Scientist: The target is a thioredoxin domain-containing protein from unclassified Zierdtviridae, possibly just one domain of it: MTGLNPERVDQKYLDENVLHREGTPHLVYVTGDDDFYKRLVYPVLEEVISSTDGDMTVVEVDAFGDATFPADYQVLFVPTMFFFRRGEVQQSVTGIIPTDILMELARGACKPTTAEMLAEQLREAQEKTGQG

The starting design is an 86-residue minibinder: MNVEEKAKEAIEKLSKMTKEQMLKAFKKAGEKLKSYYQAYKLPENVLNSGKYSDEEFIKMLIKKAAQSIQFTMFLAEVYEAILELQ

Backbone model:
């Protein structure tokens, strides 16, 4: 996790770290080389990282590079952000939205689903009682 | 016509176009938006991926316009580009 600017990643990184069932929480920031939107977004990304206590990794994907991700995920405009957890899109944002809303989406994307929470509660209950 | 009406008309016109015609319109709109000059290549990427039918692509345009005022404004420029190409 970088503290200042997201690392630009290729499709191999996405396949290995984001797009499978064991993928960790990621914000995938799809952008081009247009500096205008980056100047608006980069300061916000640092706040997003802080709001998740480092649980979310932020990476950048070149919308116009060799990765297939932009077409696979129907990116029609930059910037576009995807919040991933365990290979699934939790939320997506096309364009610019208020920072507070983006932080709420990031925090939400780091949280387990209801199904995951129930499975964990069962496992914990079994550990406390289950001696077998 | 306001921006939203132009965007809706652009989608209507695009739905009746071939892939080549749509790409030409997106390219012309992108040339007019100097600060977003790469934006017109994103629809090309999706169309050229081979993953989606024209109908699915049009539905994507509708969805993205509903999600983003910036995209709606881009579609309004596409509308103007379509008129200029005719």

How does it sit?

Colleague: All structures and changes in binding here are predictions, not measurements. The binder's third helix lies against target Tyr37, Phe64 and the loop from Gln74 to Val78. Its fourth and fifth helices also meet that loop, while binder loops reach target Ala71, Asp72 and Thr94.

Scientist: The first trial is Asn45Ala, in the third helix, where asparagine grazes target Ala63 and Phe64. What happens?

Colleague: It comes out ahead in the prediction and is carried forward. Alanine makes no steady contact, but binder Gln70 now meets target Ile96. Alanine's preference for helices may help.

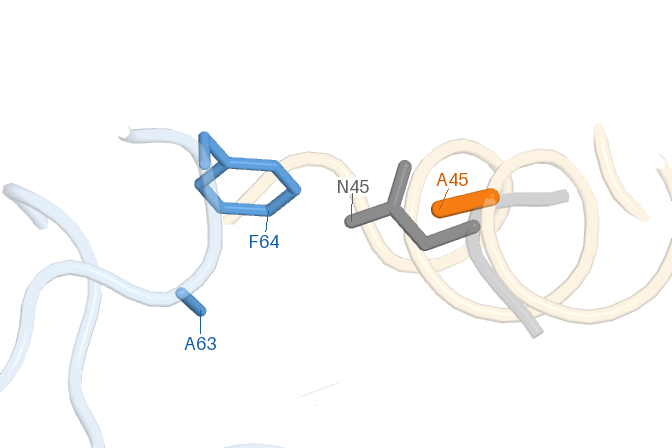
Asn45Ala near target Ala63 and Phe64, with the old side chain gray, the new one orange and target residues blue. Dashes in these pictures mark polar contacts in a single prediction; the description keeps to bonds found in a majority of the models.

Scientist: What about Met60Leu, in the fourth helix? Methionine rests against target Gln74 and Leu76.

Colleague: That is a large predicted loss against the best design so far. The binder has no reliable placement. Perhaps branched leucine cannot fit where slender, flexible methionine does.

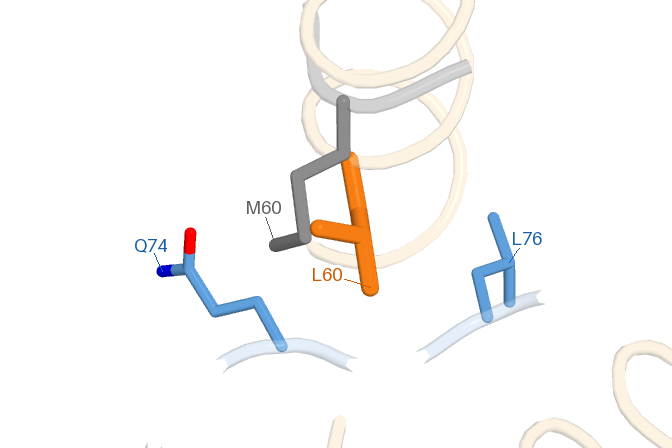
Met60Leu beside target Gln74 and Leu76.

Scientist: Binder Ser68, in a loop, touches target Thr94 and hydrogen-bonds to its backbone. How does Ser68Glu fare?

Colleague: It is predicted to impair binding greatly, and the pose becomes uncertain. A longer, charged side chain probably cannot reproduce serine's close approach.

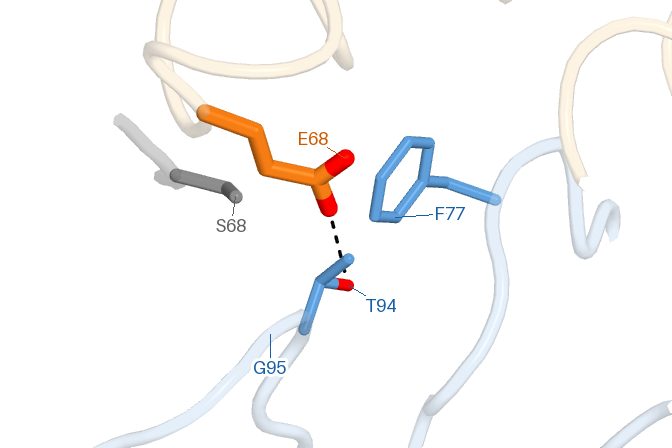
Ser68Glu with target Phe77, Thr94 and Gly95.

Scientist: And Tyr37Gln? This third-helix tyrosine lies against the target's own Tyr37, and its backbone hydrogen-bonds to target Asp34.

Colleague: The prediction hardly moves, so it is not kept. Glutamine has no lasting contact, while binder Gln38 picks up target Phe64. The tyrosine's contacts seem dispensable.

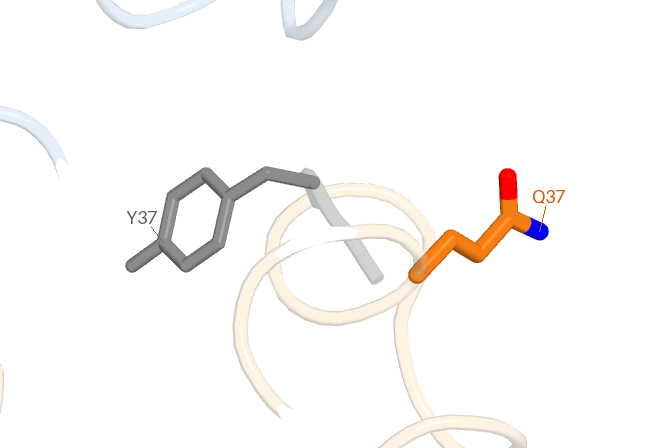
Tyr37Gln, with the old binder laid onto the new pose and no target residue near enough to draw.

Scientist: Lys41, also in the third helix, leans on target Phe64. What does Lys41Met do?

Colleague: It falls far behind in the prediction, without a dependable pose. Methionine has similar reach but no charge, so lysine's positive tip may matter near this aromatic ring and the target's acidic residues.

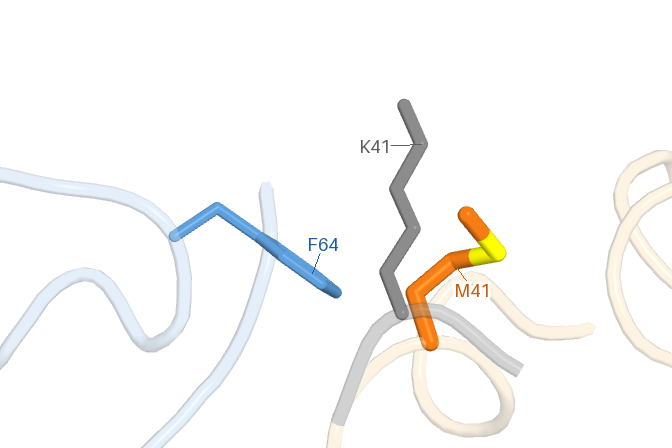
Lys41Met beside target Phe64.

Scientist: How about Tyr52Ile? The binder's loop tyrosine touches target Gln74 and hydrogen-bonds to the backbone of Ala71.

Colleague: The predicted loss is large, and no clear binding position emerges. Isoleucine lacks both the flat ring and the hydroxyl that presumably make those contacts.

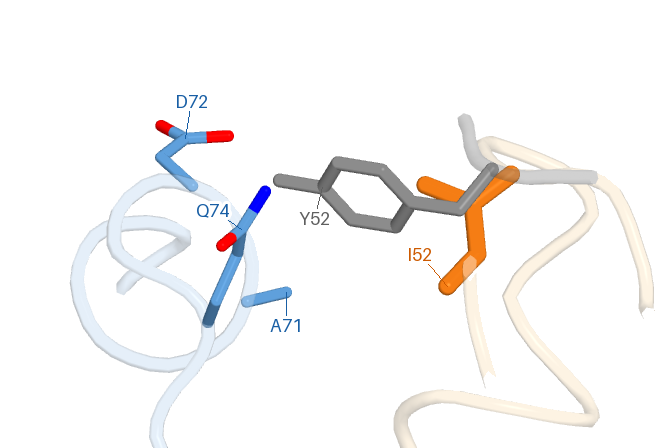
Tyr52Ile with target Ala71, Asp72 and Gln74.

Scientist: Suppose the lysine against target Phe64 takes a different substitution, Lys41Val?

Colleague: That is predicted to impair binding, with the pose in doubt. Valine, like methionine, removes the charge, which may be their shared problem.

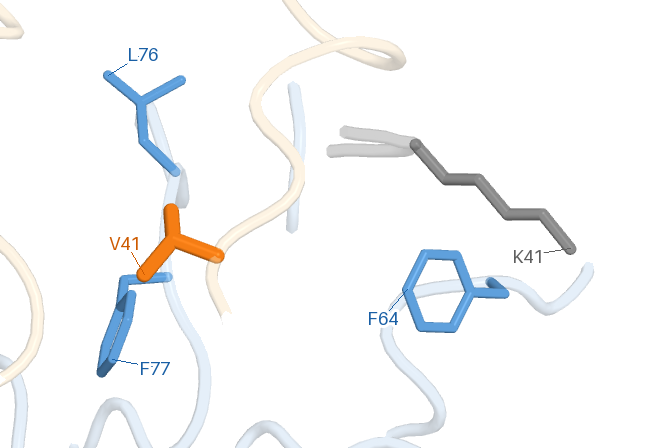
Lys41Val laid onto the earlier design's pose, with target Phe64, Leu76 and Phe77.

Scientist: What of Tyr37Phe, at the binder tyrosine that meets target Tyr37 and Asp34?

Colleague: It comes out behind in the prediction. Phenylalanine touches target Tyr37 and Phe77, but the backbone bond to Asp34 goes. Binder Gln38 gains target Phe64, and binder Gln70 loses target Ile96. Since glutamine also gave up that bond without penalty, the contacts offer no clear explanation.

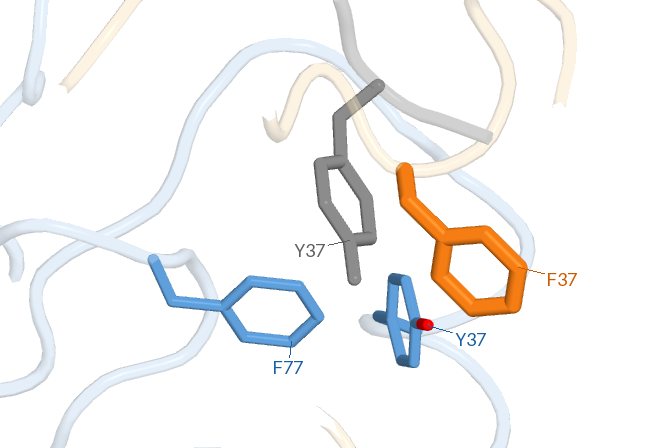
Tyr37Phe near target Tyr37 and Phe77, with the old binder laid onto the new pose.

Scientist: Pro43, in the binder's third helix, only brushes target Leu76. What comes of Pro43Asn?

Colleague: A large predicted gain, making this the best design so far. Asparagine nestles against Leu76 and hydrogen-bonds to its backbone. Binder Lys34 and Gln38 gain bonds to the backbone of target Asp33, and Gln38 meets target Phe64, although the Tyr52 bond to target Ala71 and the Gln70 contact with target Ile96 disappear. Asparagine supplies a donor that proline lacks, and removing proline may also let the helix settle.

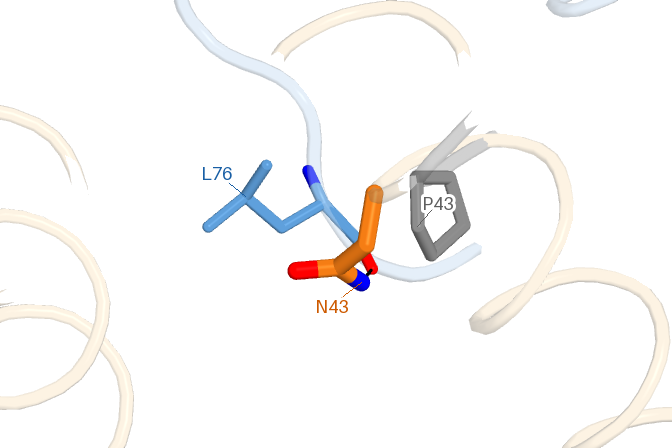
Pro43Asn beside target Leu76.

Scientist: In the fifth helix, binder Phe71 sits against target Leu76 and Phe77. What about Phe71Leu?

Colleague: The design drops far behind in the prediction and cannot be placed with confidence. Leucine is still hydrophobic, so the patch probably needs the ring's broader surface.

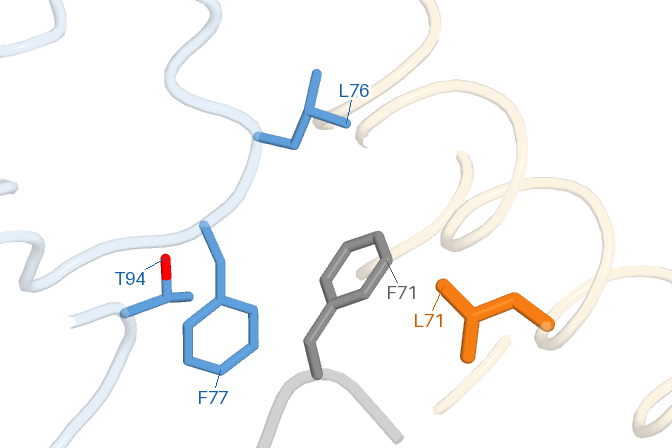
Phe71Leu laid onto the earlier design's pose, with target Leu76, Phe77 and Thr94.

Scientist: Binder Tyr52 now touches and hydrogen-bonds to target Gln74. How does Tyr52Asn do?

Colleague: It is predicted to impair binding severely, leaving the pose unresolved. Neither polar asparagine nor hydrophobic isoleucine stands in for tyrosine, suggesting that its reach and ring matter.

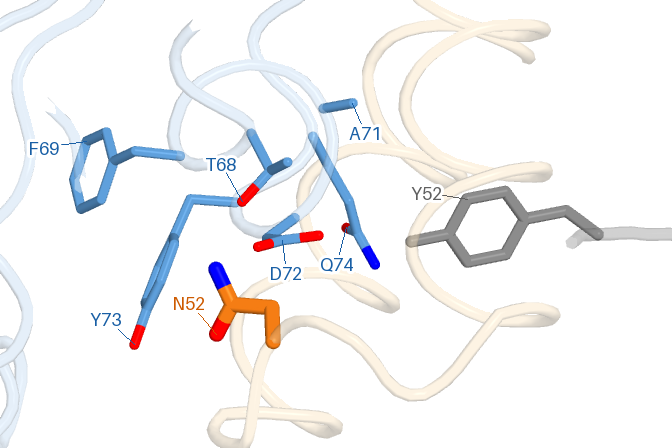
Tyr52Asn laid onto the earlier design's pose, near target Ala71, Asp72, Tyr73 and Gln74.

Scientist: And Gln38Glu, in the third helix? Glutamine contacts target Phe64 and Val78 and bonds to the backbone of Asp33.

Colleague: Predicted binding is about level, and glutamine stays. Glutamate keeps those contacts and adds target Gly32, but brings negative charge near Asp33. The effects may cancel.

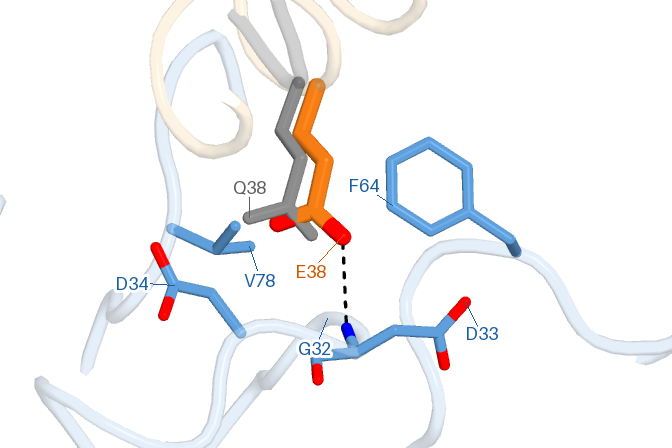
Gln38Glu among target Gly32, Asp33, Asp34, Phe64 and Val78.

Scientist: Gln70, in the binder's fifth helix, rests on target Phe77. What does Gln70Ile change?

Colleague: Little in the prediction, so it is set aside. Isoleucine keeps Phe77 and reaches target Tyr37, but the extra hydrophobic contact apparently adds little.

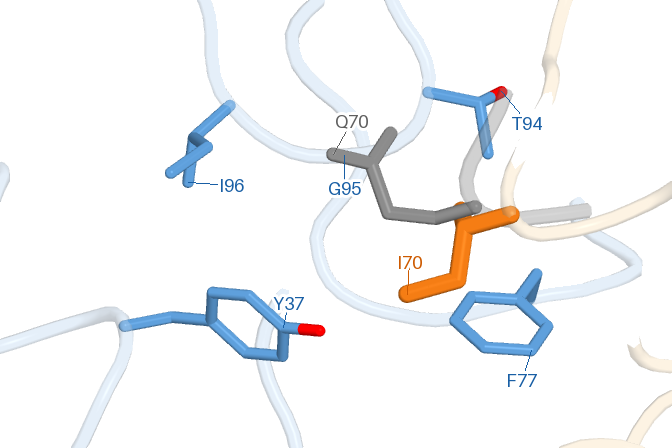
Gln70Ile with target Tyr37, Phe77, Thr94, Gly95 and Ile96.

Scientist: What about Met60Tyr, where methionine currently touches target Gln74?

Colleague: That brings a large predicted loss. Tyrosine contacts target Gln74 and Leu76, but binder Lys34 and Gln38 lose their bonds to target Asp33, and binder Lys64 its bond to the Gln74 backbone. The bulky ring may shift the whole binder.

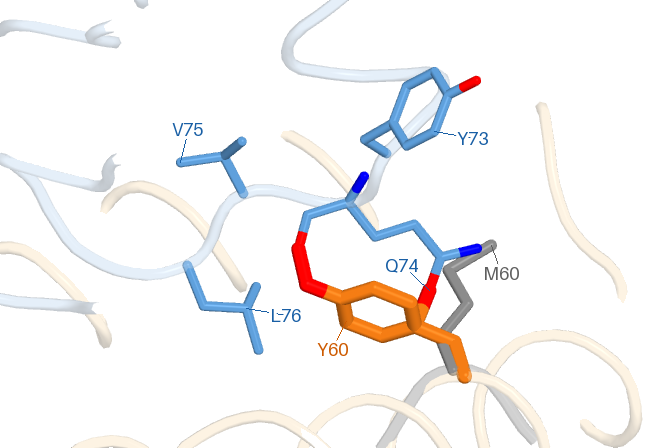
Met60Tyr near target Tyr73, Gln74, Val75 and Leu76, with the old binder laid onto the new pose.

Scientist: Leu47, in the binder's third helix, has no stable target contact. And Leu47Ile?

Colleague: The prediction is essentially unchanged, and leucine remains. Isoleucine makes no steady contact either, as might be expected for a similar residue off the interface.

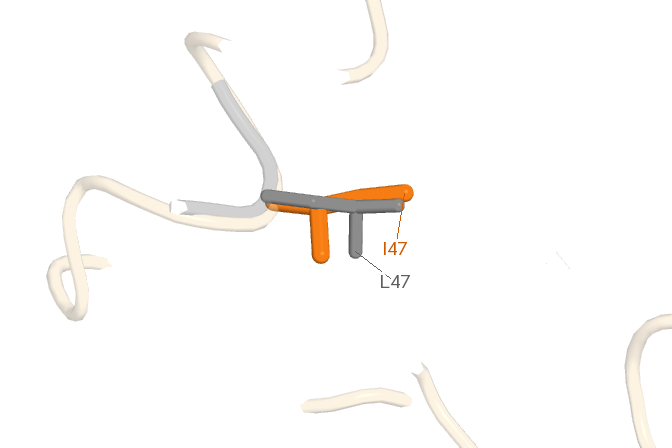
Leu47Ile, with no target residue near enough to draw.

Scientist: Tyr36, in that same helix, now just skims target Phe77. How does Tyr36Gly fare?

Colleague: It is predicted to improve binding and becomes the best design so far. Glycine has no steady contact itself, but binder Leu42, Ala45 and Val46 all reach target Pro70. Removing the ring may let the helix seat more closely.

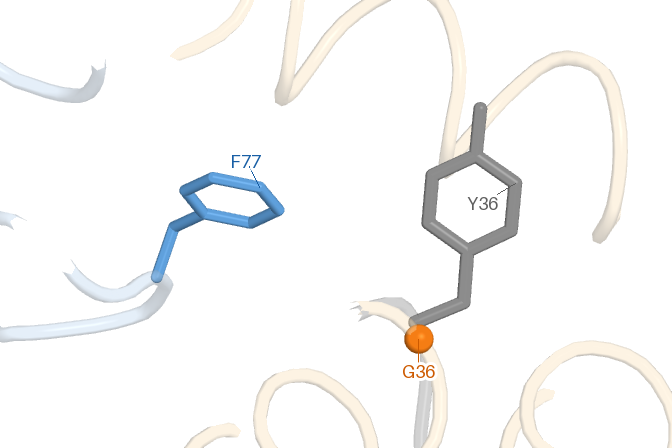
Tyr36Gly near target Phe77.

Scientist: What does Met60His do in place of the methionine against target Gln74?

Colleague: It comes out behind in the prediction. Histidine still touches Gln74, and binder Lys51 and Tyr52 gain contacts with target Asp72, but the new Pro70 contacts vanish. As with leucine and tyrosine, a less adaptable shape may be the trouble.

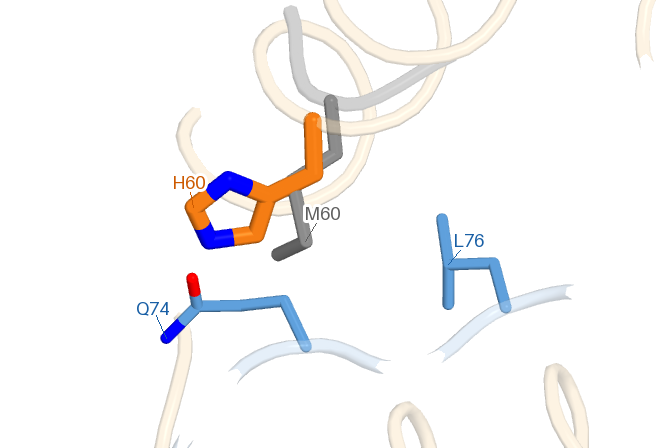
Met60His beside target Gln74 and Leu76.

Scientist: And Gln38Glu with Gly36 in place? Glutamine now touches target Gly32, Phe64 and Val78, and bonds to the Asp33 backbone.

Colleague: There is no appreciable predicted change, so it is not adopted. Glutamate makes the same contacts, and its like charge near Asp33 seems tolerated.

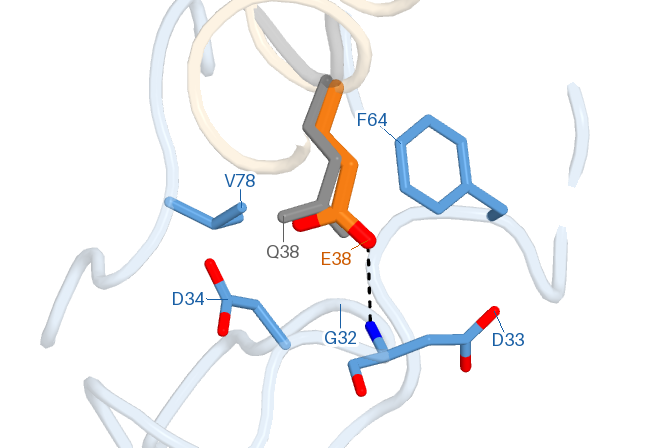
Gln38Glu with target Gly32, Asp33, Asp34, Phe64 and Val78.

Scientist: Which design is best overall?

Colleague: The one combining Tyr36Gly, Pro43Asn and Asn45Ala. It comes out far ahead of the start in the prediction, with a confidently modelled interface: MNVEEKAKEAIEKLSKMTKEQMLKAFKKAGEKLKSGYQAYKLNEAVLNSGKYSDEEFIKMLIKKAAQSIQFTMFLAEVYEAILELQ

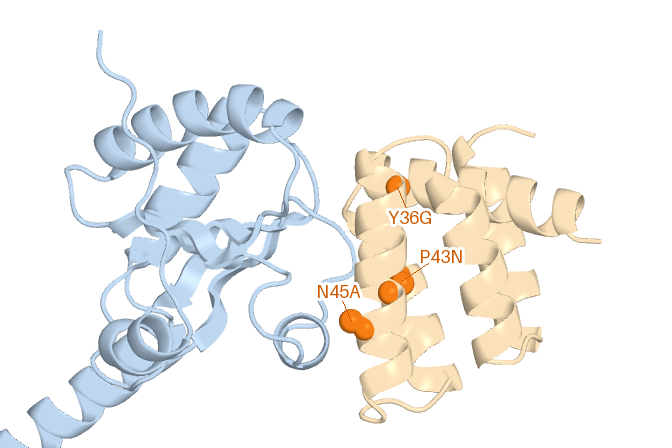
The final complex, with the target pale blue, the binder pale orange and side chains that differ from the start as orange spheres.

Scientist: So what does this target want from a binder?

Colleague: The predictions favor hydrophobic cover over target Phe64, Pro70 and Leu76 to Val78, with hydrogen bonds to the exposed backbone nearby. Binder Leu42 and Val46 supply much of that cover, though neither is varied here, and aromatic Phe71 lies over target Leu76 and Phe77. Binder Asn43 bonds to the Leu76 backbone, and small, polar Ser68 to that of target Thr94. Positively charged Lys41 suits target Phe64, while Tyr52's ring and flexible Met60 suit target Gln74.

Small residues are favored at binder positions 36 and 45, while 38, 47 and 70 tolerate the substitutions tried. The predictions argue against proline at 43, hydrophobic replacements for Lys41, shrinking Tyr52 or Phe71, a branch or ring at 60, glutamate at 68 and phenylalanine at 37.